The target is a GbsR/MarR family transcriptional regulator from Micromonosporaceae.

Target sequence: MPVQPGPPEGQRDEEALRAYVERMARVLSDWGFPRMAARILMLMMVQEEQELTAAQIAAGLGVSPAAVSTSVRYLQQLGMLIREPVPGSRRDVYRLPDDPWYSVSMTKGGLFTTLSKMSREGLGAAGGETTAAGARIKEIADFYEYLHDEVTGLLERWLEVRNDARATAR

Starting minibinder sequence: MSEIYEILKRYFPDQEEEELEELAEFFLENKDAGEYVDEDIMIVVDMYDDSISDEELQELKDEIKEALQ

The predicted pose of the binder on its target:
């Protein structure tokens, strides 16, 4: 069996990174995430520079201005990418947030809280908890409330793990 | 061809017509984007010709926004 050593520690394998970006973007897109946005996210993940201009993003992926515009707007609206001005330049740069942007799909816009609240609004119209429809509505509303509490707690515990790791890293 | 395309062709004459047509359609499809239009224009400038003056850039922004009304 041939041994295929990786690059020396600290050295990058750019072809492997390009392939990794595309493989991860495919996984995300198979789950419903827009493919171009996923490619931009993964490009940002693998770059040593933490900030890229739109031209650098386009060059890294070989895409048009319209595609870049659409995708960065999508990511900004989700809180997964930040556009920042550069002092002395009219060009903006894009970077990943310091916050755990990778968890945004679980907490975006108070989704579970909104689903629970809106579900409960239908309970009265369905005749309350004692009807078959009302019982189903209550169960779903209770589930979303439970899920919100559990995810919130999970993310709080994760932040402690991450912050401890960052405090000891050098 | 759209007014947006003619504006883009004037500012970026070296770009392929098909790409400028696609970009013009993008602006038209997103005309209700509000202040995101400025961001879109800056992306185009960054990618096509970041050497235009600040005055030319403001004129481009004004022309695009007027054409989108």

All structures and outcomes here are computed predictions, and none has been tested by experiment.

## Mutant 1: Y36T

Y36T leaves predicted binding about the same as in the starting design, which serves as the template until a mutant improves on it. Tyr36, in the binder's helix 3, rests against the target's Arg73, while the shorter threonine only grazes it. The ring's contact therefore seems to contribute little.

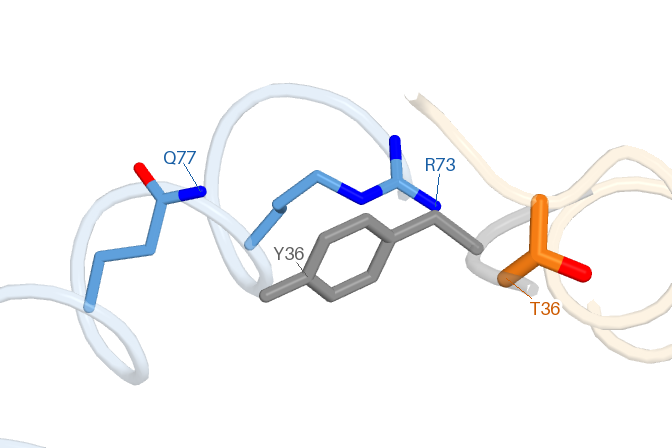
Y36T beside the target's Arg73 and Gln77, with the old side chain in gray, the new one in orange and target residues in blue. Each close-up shows one of several predicted models, with close polar atoms joined by dashes; a bond that most other predictions lack is treated as absent in the text.

## Mutant 2: L23F

The L23F mutant is a poorer predicted binder than the template. Leu23, in binder helix 2, lies just within reach of the target's Pro65 and Ala66. With phenylalanine the binder cannot be placed reliably, so the new contacts are unknown. The rigid ring may fit badly where leucine sits.

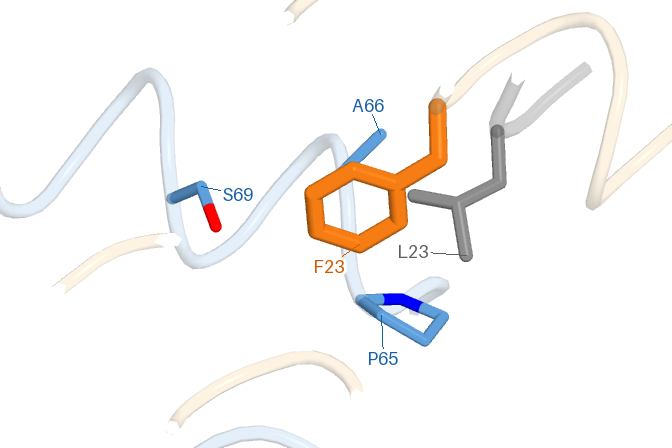
L23F with the target's Pro65, Ala66 and Ser69.

## Mutant 3: L23W

L23W is predicted to weaken binding greatly. Tryptophan puts a still larger ring in place of the leucine that skims the target's Pro65 and Ala66, and the modelled complex is again uncertain. The steeper loss suggests limited room here.

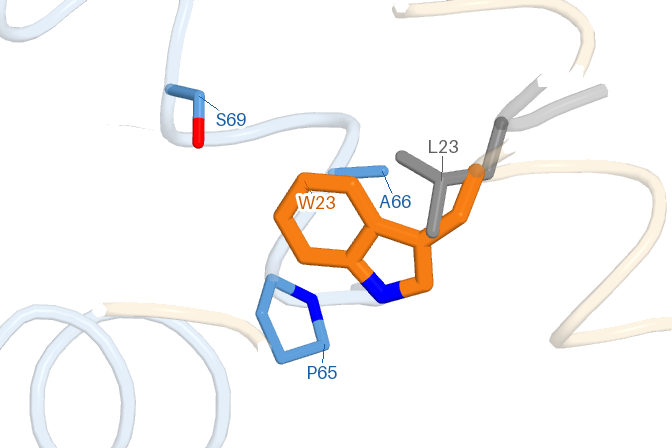
L23W with the target's Pro65, Ala66 and Ser69.

## Mutant 4: L23I

L23I also gives a poorer predicted binder, with no dependable placement near the target's Pro65 and Ala66. Isoleucine is the same size as leucine but branches closer to the backbone, so bulk cannot be the whole explanation. Leucine's particular shape probably matters, perhaps for the binder's own helix packing.

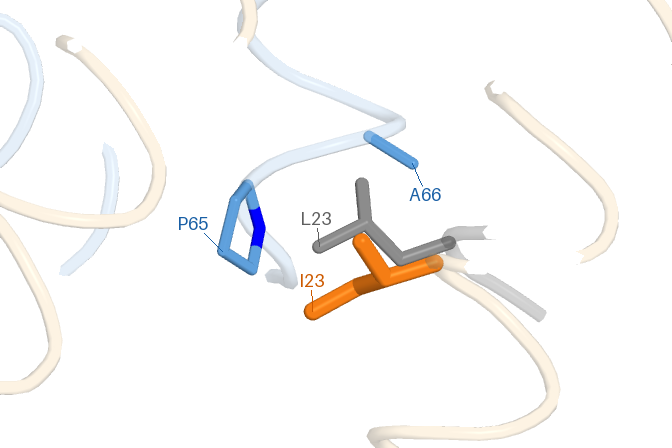
L23I with the target's Pro65 and Ala66.

## Mutant 5: D40E

Predicted binding weakens with D40E. Asp40, in binder helix 3, hydrogen bonds to the target's Ser69 and forms a salt bridge with Arg73. Glutamate keeps the charge but carries it farther out, which may spoil that geometry. The mutant's structure is too uncertain to confirm this.

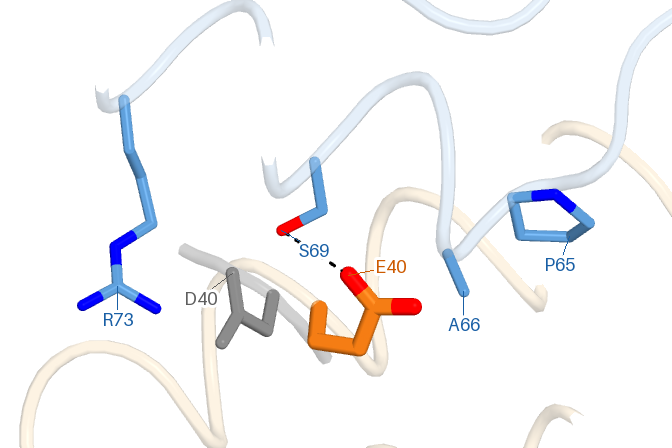
D40E among the target's Pro65, Ala66, Ser69 and Arg73.

## Mutant 6: E19F

E19F makes a much poorer predicted binder. Glu19, in binder helix 2, only brushes the target's Ser64 and Pro65, and the phenylalanine mutant has no well-defined position on the target. Such slight contacts do not explain the loss, though a large hydrophobic ring may be unsuited to the edge of the interface.

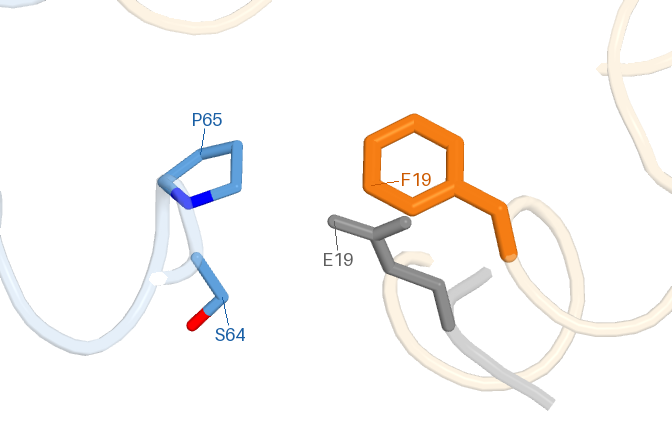
E19F next to the target's Ser64 and Pro65.

## Mutant 7: I43M

I43M is predicted to weaken binding. Ile43, in binder helix 3, nestles among the target's Ala54, Pro65, Val68 and Ser69, a largely nonpolar patch. Methionine is also hydrophobic, yet the binder no longer docks convincingly. A long, flexible chain may fill this space less well than a compact, branched one.

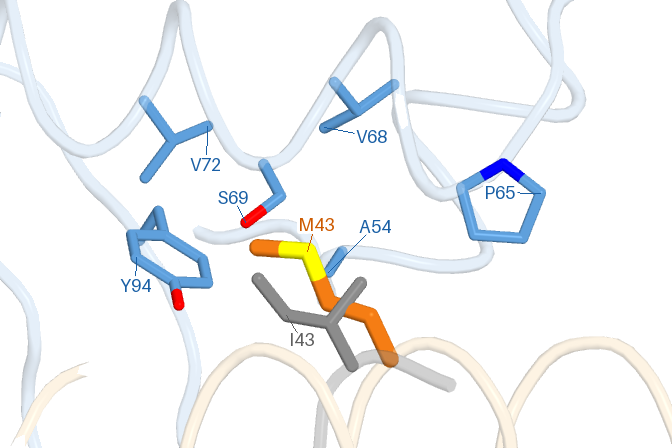
I43M among the target's Ala54, Pro65, Val68, Ser69, Val72 and Tyr94.

## Mutant 8: D50G

D50G makes little difference to predicted binding, and the template stays. Asp50, in the binder loop after helix 3, forms salt bridges with the target's Arg90 and Arg91 and leans against Arg91. Glycine retains only the backbone hydrogen bond to Arg90. The side chain appears dispensable, possibly because the binder's Asp46 and Asp54 also pair with these arginines.

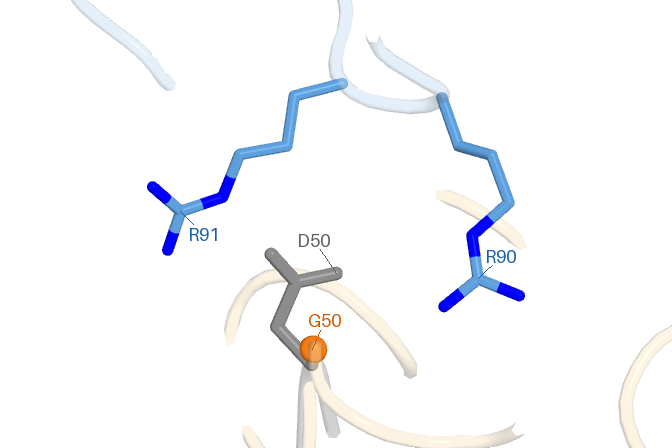
D50G with the target's Arg90 and Arg91.

## Mutant 9: I52E

The I52E mutant is a poorer predicted binder. Ile52, in the same binder loop, hydrogen bonds to the target's Arg90 through its backbone. An acid might seem a natural partner for arginine, but the resulting complex is not predicted with confidence. The isoleucine side chain may help hold the loop in shape.

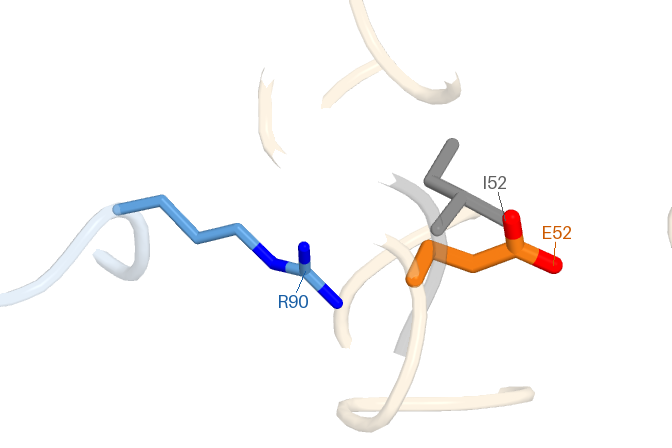
I52E near the target's Arg90.

## Mutant 10: M47F

M47F is predicted to weaken binding. Met47, in binder helix 3, lies across the target's Ala55, Ala58, Ser64, Pro65 and Val68, whereas phenylalanine reaches only Ala58 and Pro65. Neighboring binder residues lose contacts too: Ile43 with the target's Val68, Asp46 with the Ala54 backbone, and Asp50 its salt bridge with Arg90. The ring probably cannot settle in and props the helix away.

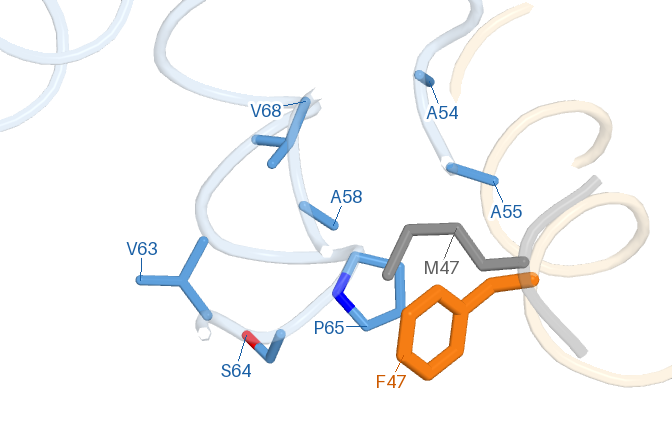
M47F among the target's Ala54, Ala55, Ala58, Ser64, Pro65 and Val68.

## Mutant 11: D40Y

With D40Y, predicted binding is essentially unchanged, so the mutation is not kept. Tyrosine gives up aspartate's hydrogen bond to the target's Ser69 and salt bridge with Arg73, instead lying against Ser69 and hydrogen bonding to Arg73. The binder's Glu19 gains contact with the target's Ser64 and Pro65, and Glu22 with Ala66, while binder Tyr36 leaves Arg73. Taken with D40E, this suggests that how the side chain meets the target matters more than negative charge.

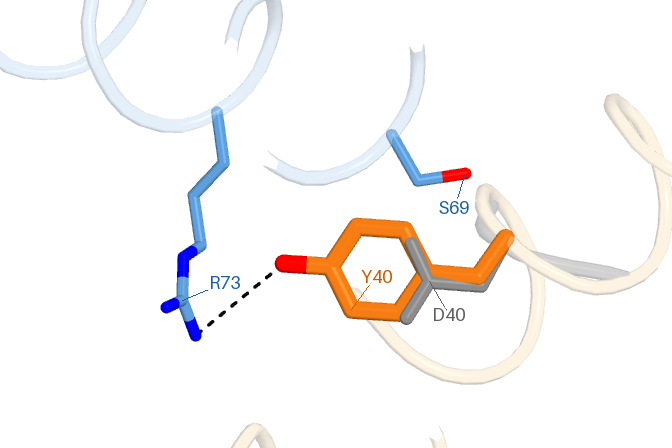
D40Y with the target's Ser69 and Arg73.

## Mutant 12: E39Q

E39Q is predicted to strengthen binding, and this mutant becomes the template. Glu39, in binder helix 3, has a salt bridge with the target's Arg83 and a hydrogen bond to Tyr94. Glutamine loses both but still lies along Arg83, now hydrogen bonding to it and to the target's Gln76. An amide can donate as well as accept hydrogen bonds, which may suit these partners better than a charge.

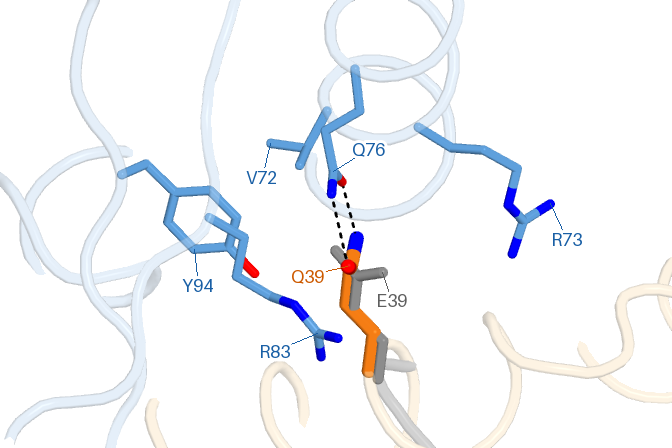
E39Q among the target's Arg73, Gln76, Arg83 and Tyr94.

## Mutant 13: L57K

L57K is a far poorer predicted binder than the new template. Leu57, in binder helix 4, supports the target's Arg90, whereas lysine brings a positive charge close to Arg91. The binder's Tyr36 gains contact with the target's Gln76 and Gln77, but Phe26 parts from Ser69, Met42 from Arg90 and Ile43 from Val68. Repulsion from the arginine loop, along with the lost nonpolar support, plausibly shifts the binder.

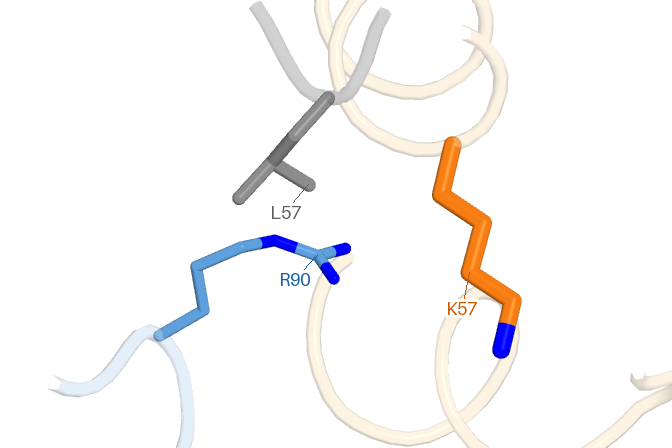
L57K near the target's Arg90.

## Mutant 14: V44A

V44A gives a better predicted binder and joins E39Q in the template. In binder helix 3, both valine and alanine make only glancing contact with the target's Pro65. The gains are in helix 2, where Glu19 now meets the target's Ser64, and Glu22 hydrogen bonds to Ser64 and rests on Ala66. The smaller side chain may let that helix settle closer.

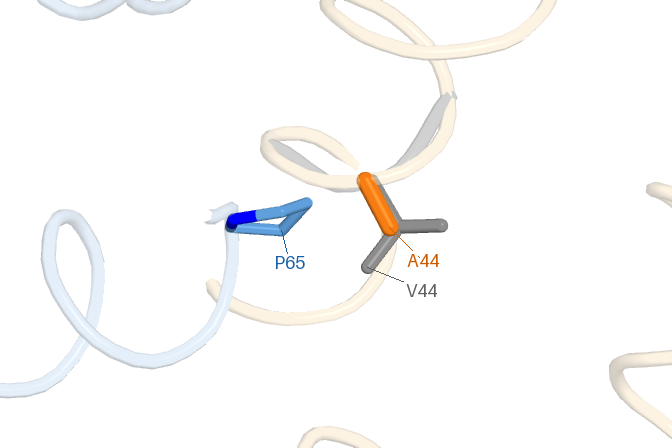
V44A beside the target's Pro65.

## Mutant 15: I43V

Predicted binding is weaker with I43V. Valine keeps the binder's contacts with the target's Ala54, Pro65 and Val68 but falls short of Ser69. It is branched like isoleucine and just a carbon smaller, so filling this patch completely seems to matter.

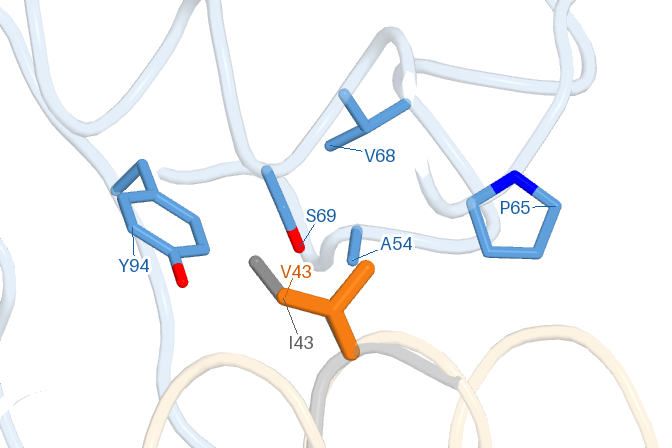
I43V among the target's Ala54, Pro65, Val68, Ser69 and Tyr94.

## Mutant 16: M47I

M47I is predicted to strengthen binding and is added to the template. In the outgoing template, the binder's Met47 touches the target's Ala54, Ala58, Ser64, Pro65 and Val68. Isoleucine lets go of Ser64 and keeps the nonpolar partners. Since no contact is gained, the benefit may come from a stiffer, more compact side chain fitting the same surface.

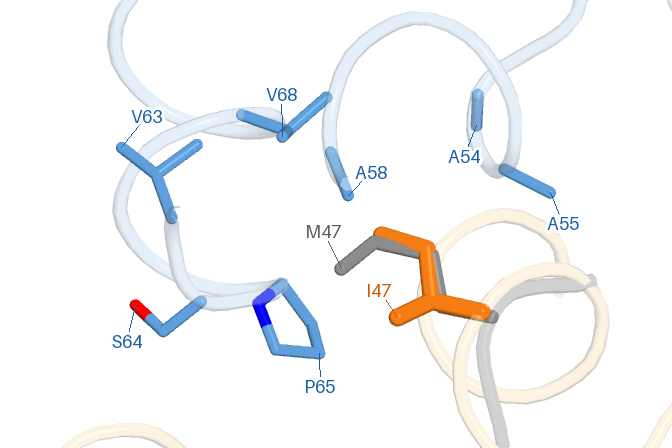
M47I among the target's Ala54, Ala55, Ala58, Ser64, Pro65 and Val68.

## Mutant 17: I47Y

I47Y yields a much poorer predicted binder. Tyrosine holds on to the target's Ala58 and Pro65 but loses Ala54 and Val68. In binder helix 2, Glu19 and Glu22 both come away from the target's Ser64, and Glu22 from Ala66 as well. The result echoes M47F and suggests that aromatic rings are too bulky for this spot.

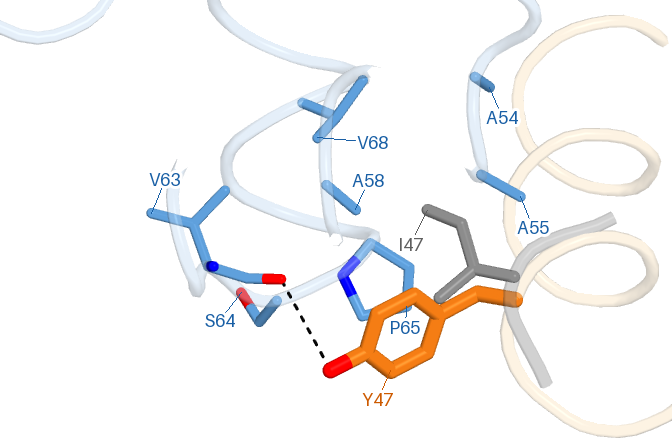
I47Y among the target's Ala54, Ala55, Ala58, Ser64, Pro65 and Val68.

## Mutant 18: D46R

D46R is predicted to weaken binding severely. Asp46, in binder helix 3, sits against the target's Ala54, Ala55 and Arg91, hydrogen bonding to the alanines' backbone and forming a salt bridge with the arginine. These alanines begin a helix, where free backbone NH groups typically welcome a carboxylate. The mutant has no reliable placement, but arginine presumably cannot accept those hydrogen bonds and would repel Arg91.

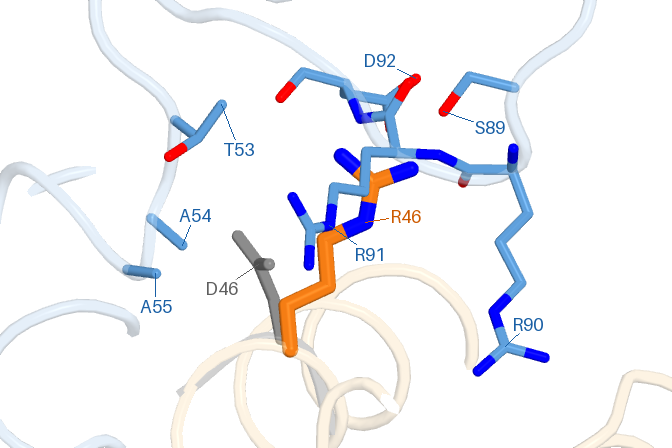
D46R laid onto the template's pose, with the target's Thr53, Ala54, Ala55, Arg90 and Arg91.

## Mutant 19: I43Y

The I43Y mutant is a far poorer predicted binder. Tyrosine still touches the target's Ala54 and Ser69 and adds packing and a hydrogen bond with Tyr94, but abandons Pro65 and Val68. Binder Ala44 moves against the target's Pro65, while Glu22 loses Ser64 and both Glu22 and Leu23 lose Ala66. The new hydrogen bond apparently cannot make up for the lost nonpolar fit.

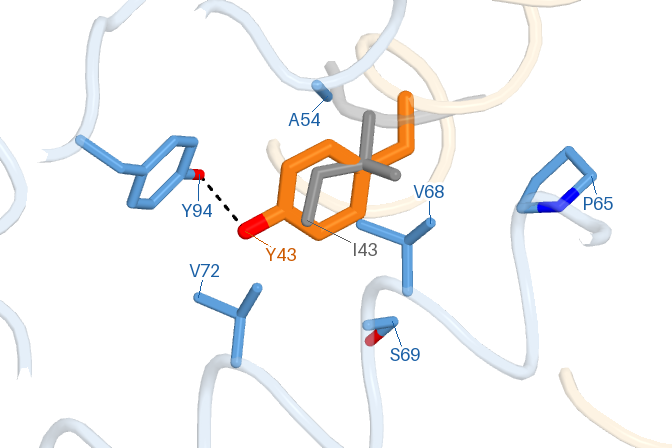
I43Y among the target's Ala54, Pro65, Val68, Ser69, Val72 and Tyr94.

## Final design

The best design is E39Q+V44A+M47I, a much better predicted binder than the starting design, with a confidently modelled interface.

Final sequence: MSEIYEILKRYFPDQEEEELEELAEFFLENKDAGEYVDQDIMIAVDIYDDSISDEELQELKDEIKEALQ

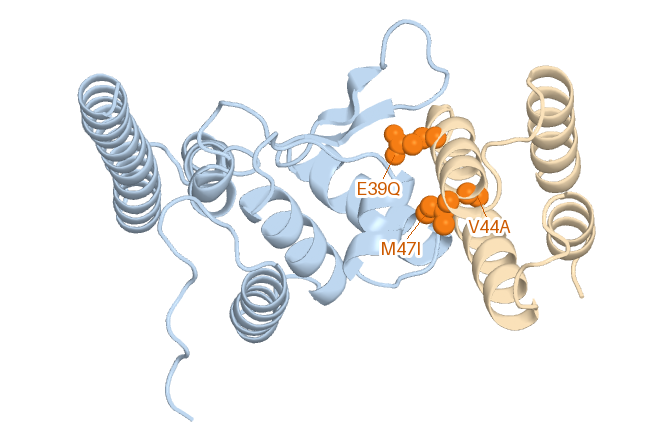
The final complex, with the target in pale blue, the binder in pale orange and the side chains changed from the start as orange spheres.

## What the target wants from a binder

The predictions favor compact, branched hydrophobic side chains on the patch formed by the target's Ala54, Ala58, Pro65 and Val68. Isoleucine does best at both binder positions 43 and 47. Methionine is poorer at either, valine seems too short at 43, and the aromatic rings tried at these positions lose contact with Val68.

Near the target's Arg90 and Arg91, the predictions favor keeping the binder's Asp46, which also engages the Ala54 and Ala55 backbone, and the nonpolar Ile52 and Leu57. Positive charge at 46 or 57 is very costly. Extra acid is no sure gain, however, since glutamate at 52 hurts and the Asp50 side chain can go.

Facing the target's Gln76 and Arg83, neutral glutamine is preferred to glutamate at binder position 39. Position 40, opposite the target's Ser69 and Arg73, accepts aspartate or tyrosine but fares worse with glutamate, and position 36 tolerates threonine.

Finally, the predictions favor alanine at binder position 44, which appears to let helix 2 approach the target's Ser64 and Ala66. In that helix, Leu23 is best left in place, and the aromatic side chains tried at 19 and 23 are best avoided.